Biochemist: The target is IscA, an iron-binding protein of Fe-S cluster assembly, from Microbacteriaceae. Its sequence is: MLTLTQNAVTVIRTLATRTDDPRTGGLRIRSEAERESHFAVDLATEPEIGDEVVEDRGARVFLDPVACPRMDKKELDALIDGGSVRFEVRDQERPALL

Our starting template is this antibody Fv: VH: QVQLVQSGAEVKKPGASVKVSCKASGYIFIVYVTHWVRQAPGQGLEWIGYIFPINGNTYYNQKFKNRVTMTRDTSTSTAYMELSRLRSEDTAVYYCARQQLYLGSPSSPFDIWGQGTTLTVSS VL: DIQMTQSPSSLSASVGDRVTITCKASQSLSKGSYNLLNWYQQKPGKAPKLLIYAASYLASGVPSRFSGSGSGTDFTLTISPVQAEDFATYYCQQTLELPFTFGAGTKLELK

Structure prediction before any mutation:
């Protein structure tokens, strides 16, 4: 399942308050191409049909059907960097079992 | 229907100013950087600068510094570019474009463009 | 500023041909695992249209006959097979550093 850093939660919640419906607004992640690892990011007022919804600490992320399995065991981070918002995804840290 | 719709053609004399508008619809304007690009007749594309609508931060190509001002109105989802002290070399089509957001920030592509605004500067 | 050199400046092709357009940057466009280069198509009287981002990734709605390749300073746009609607001018763009810069364009003409 996709997890969010505190930075991502804060950024997504802040952006959602500037949508038409802050209660349902969230970040939408969708595939641009089936074989690519890149995903487009949009701010949306509601999920689309077929989206998986990840909700964490009041932040909502909508994953299209292609993005959803590729976000498994990933962590979403965000920051505001000068003149833009940046969203990044990385592998969740594995427990030291061995 | 994600789109950018620009204001109409302008005819100006040297020394005047022009202000071009670029209205966004079908997406949440404040989260995407808006760029301005121009194209002189028969020439290639030239990047002018950008504005980030959420905070109004701008960056201008040094070539246009002191002559260009970019602003926005978040309540109308509209970006503006004003170019002052016009010269005949400023005759061009002026485009606004949205920078698409991707996870990992791979290359800042301009995925949606306005239809262009023709500026003619002549005496 | 990063200079972008496209070649050829123009070329002619028939429908069904394979066409290759090149773009060379004055410095490497690599950043992490990405090359910060985009390709655009522009038809006369129209705004540019995004074809390829990050050197090799096809933009949404773009036909698979378009492909991009290359890394570092040398990049290629390939159209195979060329269709009648592909008559246009093609621009590369670097986004590694400001100011963003475009190549001068390559005009594809149908024979």

Where is the site?

Structural biologist: It spans several strands, neighboring loops and the face of a helix. All structures and outcomes here are computed, with no experiment behind them. Numbering is sequential along each chain. I mark antibody residues as heavy or light; the others are the target's.

Biochemist: What does heavy p.Ile54Val + p.Pro106Leu do?

Structural biologist: Heavy Ile54 in CDR-H2 grazes target Leu15 and Arg18, while heavy Pro106 in CDR-H3 rests against His38. The design ranks lower than the template. It has no reliable pose, so contacts cannot explain why.

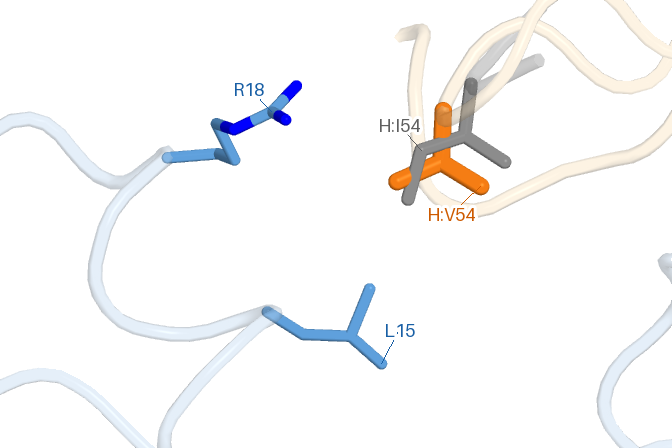
Heavy p.Ile54Val near target Leu15 and Arg18, with the old side chain gray, the new one orange and target residues blue. In every panel, a dashed line is a polar contact in that particular model; the description keeps to bonds found in a majority of the models.

Biochemist: And heavy p.Leu101Ile + p.Leu103Val?

Structural biologist: In CDR-H3, heavy Leu101 pairs backbones with target Val41. Heavy Leu103 does so with Phe39, amid Ile29, Val41, Met71, Phe87 and Val89. Predicted affinity increases, making this the template. Heavy Ile101 touches Val41 and Phe87, and heavy Val103 keeps Ile29, Val89 and the backbone bond. Beta-branched side chains favor extended backbones, which may suit binding along a strand.

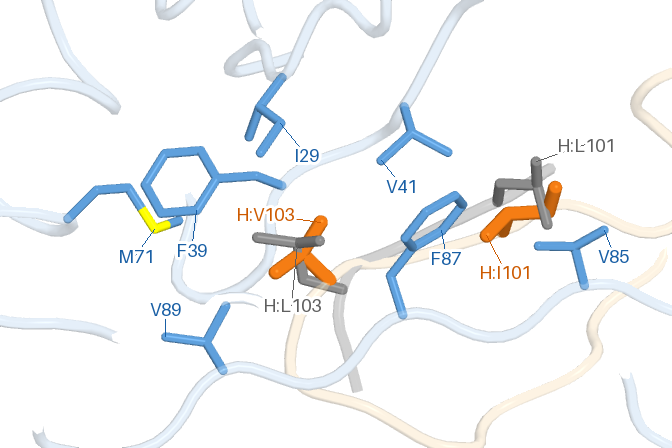
Heavy p.Leu101Ile + p.Leu103Val among target Ile29, Phe39, Val41, Phe87 and Val89.

Biochemist: What about heavy p.Ile54Met + p.Tyr102Gln?

Structural biologist: Heavy Ile54 skims the target helix, and heavy Tyr102 in CDR-H3 lies against His38, Phe39 and Ala40. This comes out far behind in the prediction, without a dependable pose. Losing the aromatic ring may matter, though neither mutation is isolated.

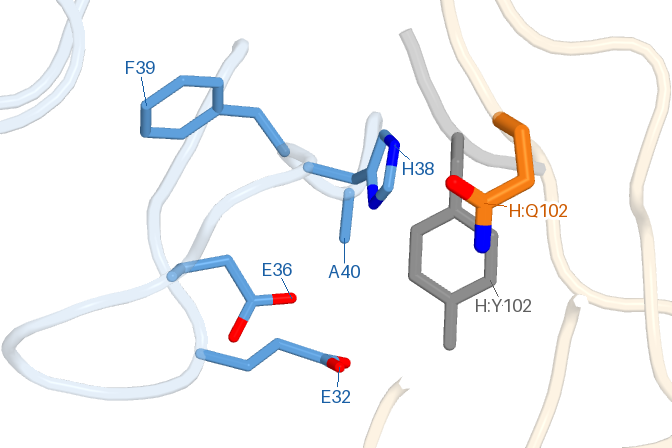
Heavy p.Tyr102Gln laid onto the template's pose, near target His38, Phe39 and Ala40.

Biochemist: How does heavy p.Ile30Val + p.Gly104Arg fare?

Structural biologist: Heavy Ile30 in CDR-H1 contacts target Arg18, and heavy Gly104 brushes His38 and Phe87. The design ranks far lower and cannot be placed confidently. My guess is that arginine is too bulky for the glycine's space.

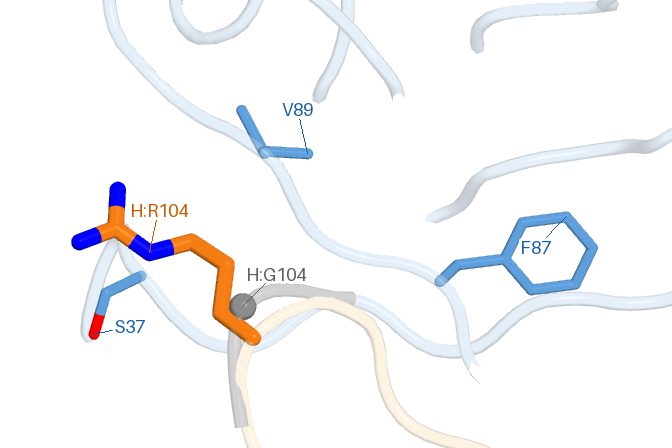
Heavy p.Gly104Arg near target Ser37, Phe87 and Val89.

Biochemist: And heavy p.Val31Ile?

Structural biologist: Heavy Val31 in CDR-H1 touches target Leu43. Predicted affinity increases greatly, and this becomes the template. Isoleucine reaches Leu15 and Asp42 as well, so its extra carbon probably fills a gap between helix and strand.

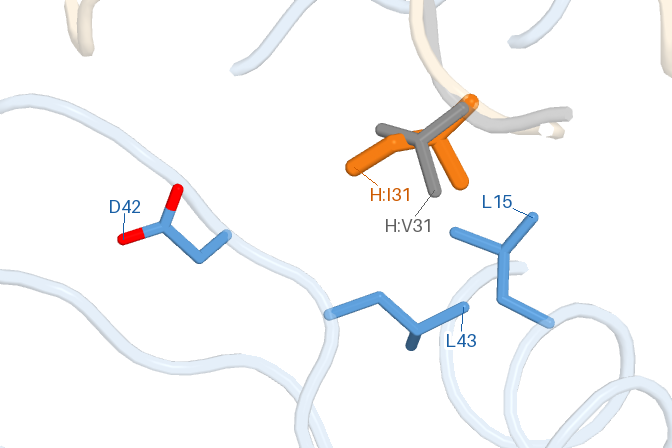
Heavy p.Val31Ile beside target Leu15, Asp42 and Leu43.

Biochemist: What happens with heavy p.Ile28Leu + p.Phe52Leu?

Structural biologist: Heavy Ile28 in CDR-H1 meets target Leu43 and Ala44, while heavy Phe52 in CDR-H2 covers Gly83, Ser84 and Val85. The design is far inferior by the score, with no trustworthy pose. Both positions stay hydrophobic, so shape may be the problem.

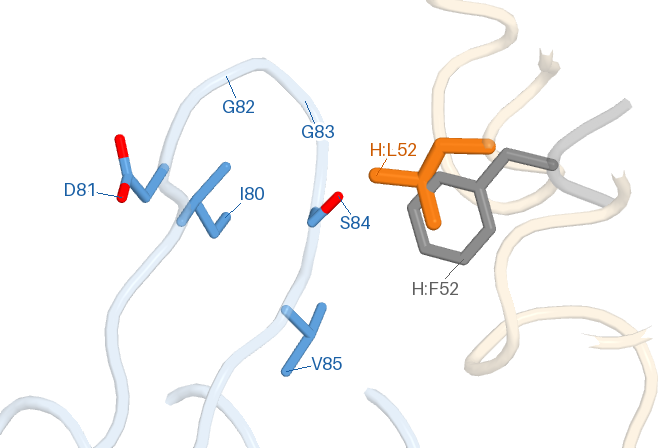
Heavy p.Phe52Leu beside target Ile80 through Val85.

Biochemist: And heavy p.Tyr32His + p.Ser105Thr?

Structural biologist: Heavy Tyr32 in CDR-H1 hydrogen-bonds to target Asp42 and the Val41 backbone, and heavy Ser105 in CDR-H3 touches His38. The pair is predicted to stabilize the complex and is carried forward. Histidine keeps the Asp42 bond and threonine the His38 contact, so their own contacts do not explain the gain.

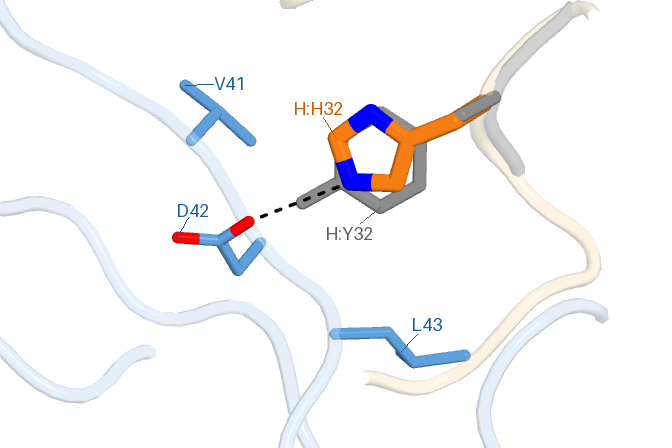
Heavy p.Tyr32His beside target Val41, Asp42 and Leu43.

Biochemist: What about heavy p.Ile54Leu + p.Val103Ile?

Structural biologist: Heavy Ile54 now touches target Leu15 and bonds through its backbone to Arg18. Heavy Val103 sits among Phe39, Val41, Phe87, Glu88 and Val89. The design ranks about level, so the template stays. Leucine adds Ile80, while isoleucine gains Ile29 but loses Glu88, suggesting some latitude in hydrophobic shape.

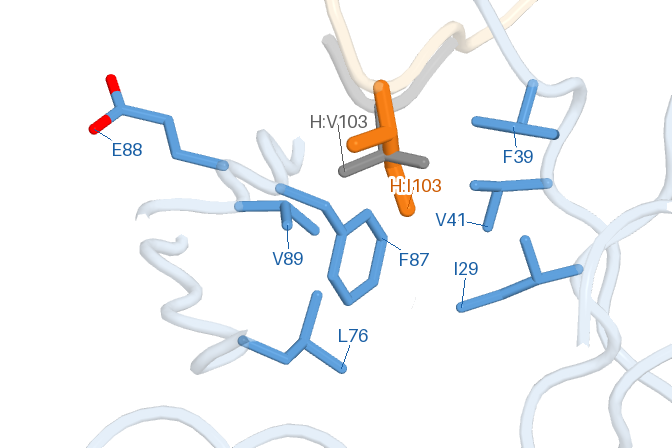
Heavy p.Val103Ile among target Ile29, Phe39, Val41, Phe87 and Val89.

Biochemist: How does heavy p.Ile28Arg + p.Tyr102His fare?

Structural biologist: Heavy Ile28 contacts target Thr19, Leu43 and Ala44. Heavy Tyr102 hydrogen-bonds to Glu32 and lies along His38 to Ala40. Predicted affinity decreases sharply. Arginine meets Asp42 and Leu43 instead, and histidine keeps the Glu32 bond but loses Ala40. Poorer packing at either position could be responsible.

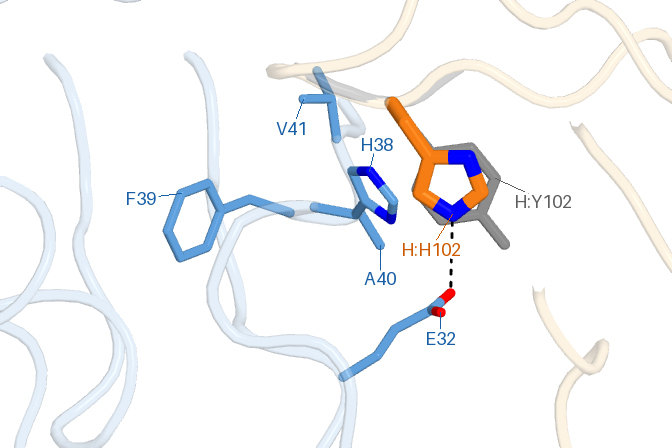
Heavy p.Tyr102His near target Glu32, His38, Phe39 and Ala40.

Biochemist: And heavy p.Ile30Asp + light p.Tyr53Arg?

Structural biologist: Heavy Ile30 touches target Arg18 and Leu43, and light Tyr53, in the framework, hydrogen-bonds to His38. Predicted affinity is about unchanged, and neither mutation is kept. Aspartate forms a salt bridge with Arg18, while arginine scarcely reaches Glu32 and His38. A gain may offset a loss.

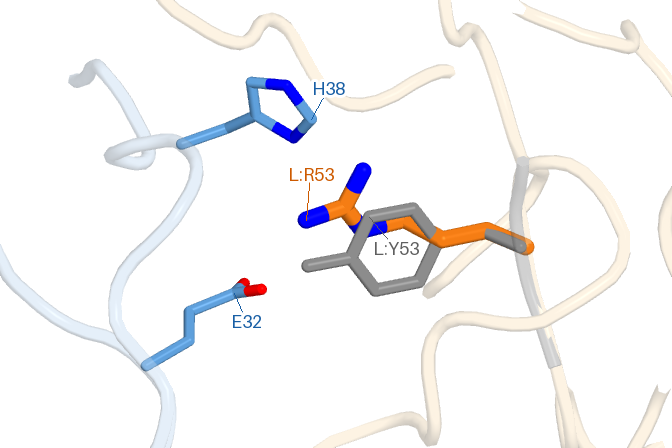
Light p.Tyr53Arg near target Glu32 and His38.

Biochemist: What does heavy p.Phe52Gln do?

Structural biologist: Heavy Phe52 covers target Ile80 and Gly83 to Val85. The design is comparable by the score, so the template stands. Glutamine retains only Gly83, so the ring seems dispensable. That casts suspicion on heavy p.Ile28Leu in the earlier double-leucine design.

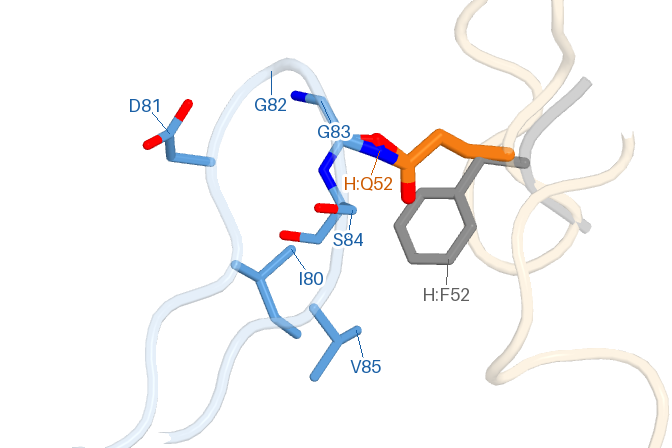
Heavy p.Phe52Gln beside target Ile80 through Val85.

Biochemist: And heavy p.Val33Gln + p.Ile54Phe?

Structural biologist: Heavy Val33 in CDR-H1 grazes target Gly83 and Ser84, and heavy Ile54 meets Leu15 and Arg18. This comes out ahead in the prediction and becomes the template. Glutamine hydrogen-bonds to the Gly83 backbone, and phenylalanine spreads across Thr14, Leu15, Arg18 and Ile80. The new bond, the broader packing or both may help.

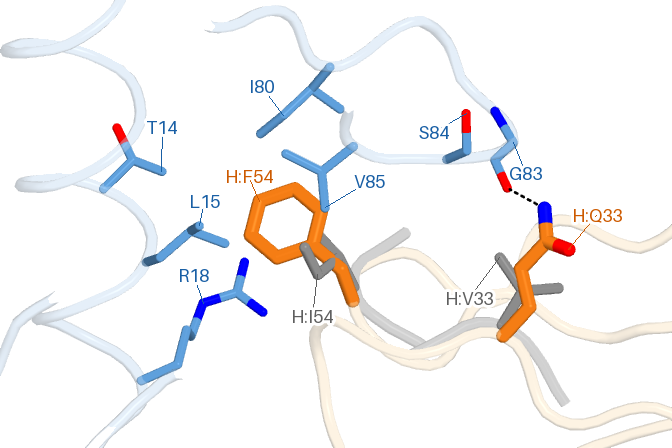
Heavy p.Val33Gln + p.Ile54Phe near target Thr14, Leu15, Arg18, Ile80 and Gly83.

Biochemist: What about heavy p.Thr105Val + light p.Tyr57Phe?

Structural biologist: Both original residues touch target His38, and light Tyr57 in CDR-L2 also reaches Glu36. The ranking hardly moves, and the template stays. Both replacements keep the His38 contact, suggesting that neither hydroxyl is essential.

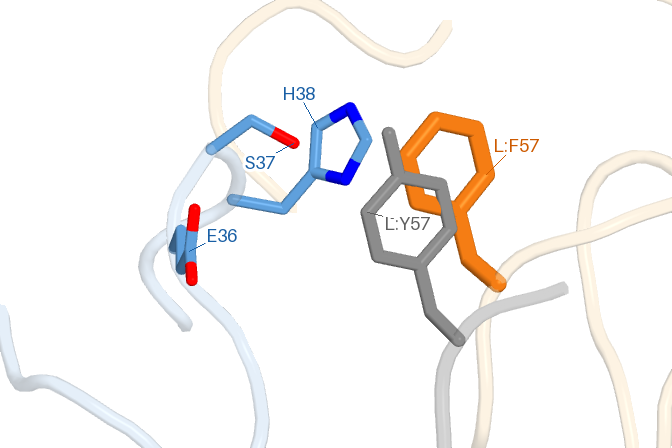
Light p.Tyr57Phe beside target Glu36, Ser37 and His38.

Biochemist: And heavy p.Gly104Ser + light p.Tyr57Ser?

Structural biologist: Heavy Gly104 skims target Ser37, His38 and Phe87, while light Tyr57 rests on Glu36 and His38. The design comes out about even and is not kept. Heavy Ser104 hydrogen-bonds to the Phe87 and Val89 backbones, but light Ser57 hardly reaches His38. New bonds may balance lost packing.

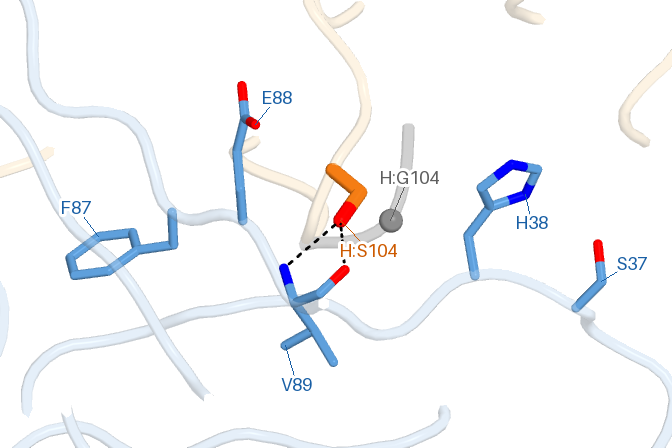
Heavy p.Gly104Ser near target Ser37, His38, Phe87 and Val89.

Biochemist: What happens with heavy p.Tyr50Thr?

Structural biologist: Heavy Tyr50 in CDR-H2 leans on target Gly83. Predicted affinity stays similar, and the template is retained. Threonine makes no steady target contact, so that interaction probably contributes little.

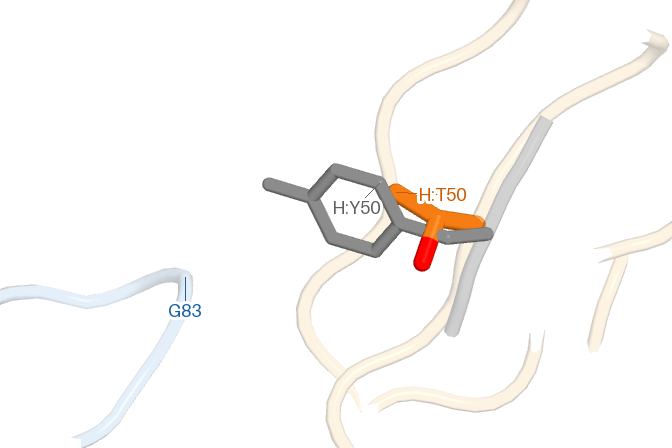
Heavy p.Tyr50Thr near target Gly83.

Biochemist: Which design ranks highest overall?

Structural biologist: The one carrying heavy p.Val31Ile + p.Tyr32His + p.Val33Gln + p.Ile54Phe + p.Leu101Ile + p.Leu103Val + p.Ser105Thr. It ranks far higher than the start and has a confidently predicted interface. Its sequence is: VH: QVQLVQSGAEVKKPGASVKVSCKASGYIFIIHQTHWVRQAPGQGLEWIGYIFPFNGNTYYNQKFKNRVTMTRDTSTSTAYMELSRLRSEDTAVYYCARQQIYVGTPSSPFDIWGQGTTLTVSS VL: DIQMTQSPSSLSASVGDRVTITCKASQSLSKGSYNLLNWYQQKPGKAPKLLIYAASYLASGVPSRFSGSGSGTDFTLTISPVQAEDFATYYCQQTLELPFTFGAGTKLELK

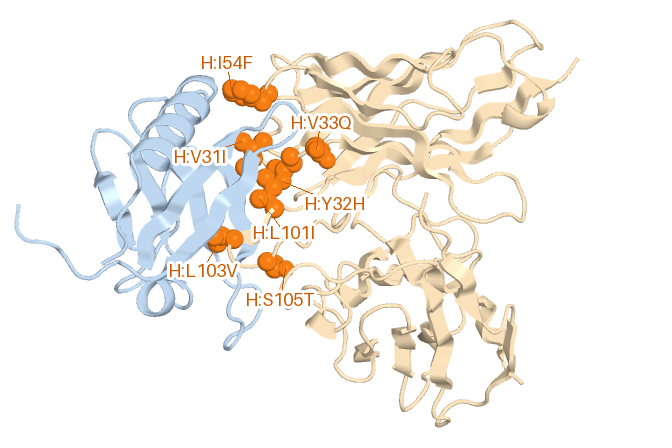
The whole final complex, with the target pale blue, the binder pale orange and side chains that differ from the start as orange spheres.

Biochemist: So what does this target want from a binder?

Structural biologist: The predictions favor closely fitted hydrophobic side chains on the heavy loops. The clearest case is heavy Ile31, between target Leu15 and Leu43. They also favor beta-branched heavy Ile101 and Val103, pairing backbones with target Val41 and Phe39, and aromatic heavy Phe54 against the helix. Polar heavy His32 and Gln33 bond to target Asp42 and Gly83, while a small side chain at heavy 105 meets His38. Apart from heavy Ile31, these mutations come in pairs, so individual credit is uncertain.

Heavy 30, 50 and 52 and light 53 and 57 tolerate some substitutions. The predictions argue against replacing heavy Ile28, Tyr102 or Pro106, or putting arginine at heavy 104, though each of these warnings also rests on paired mutations.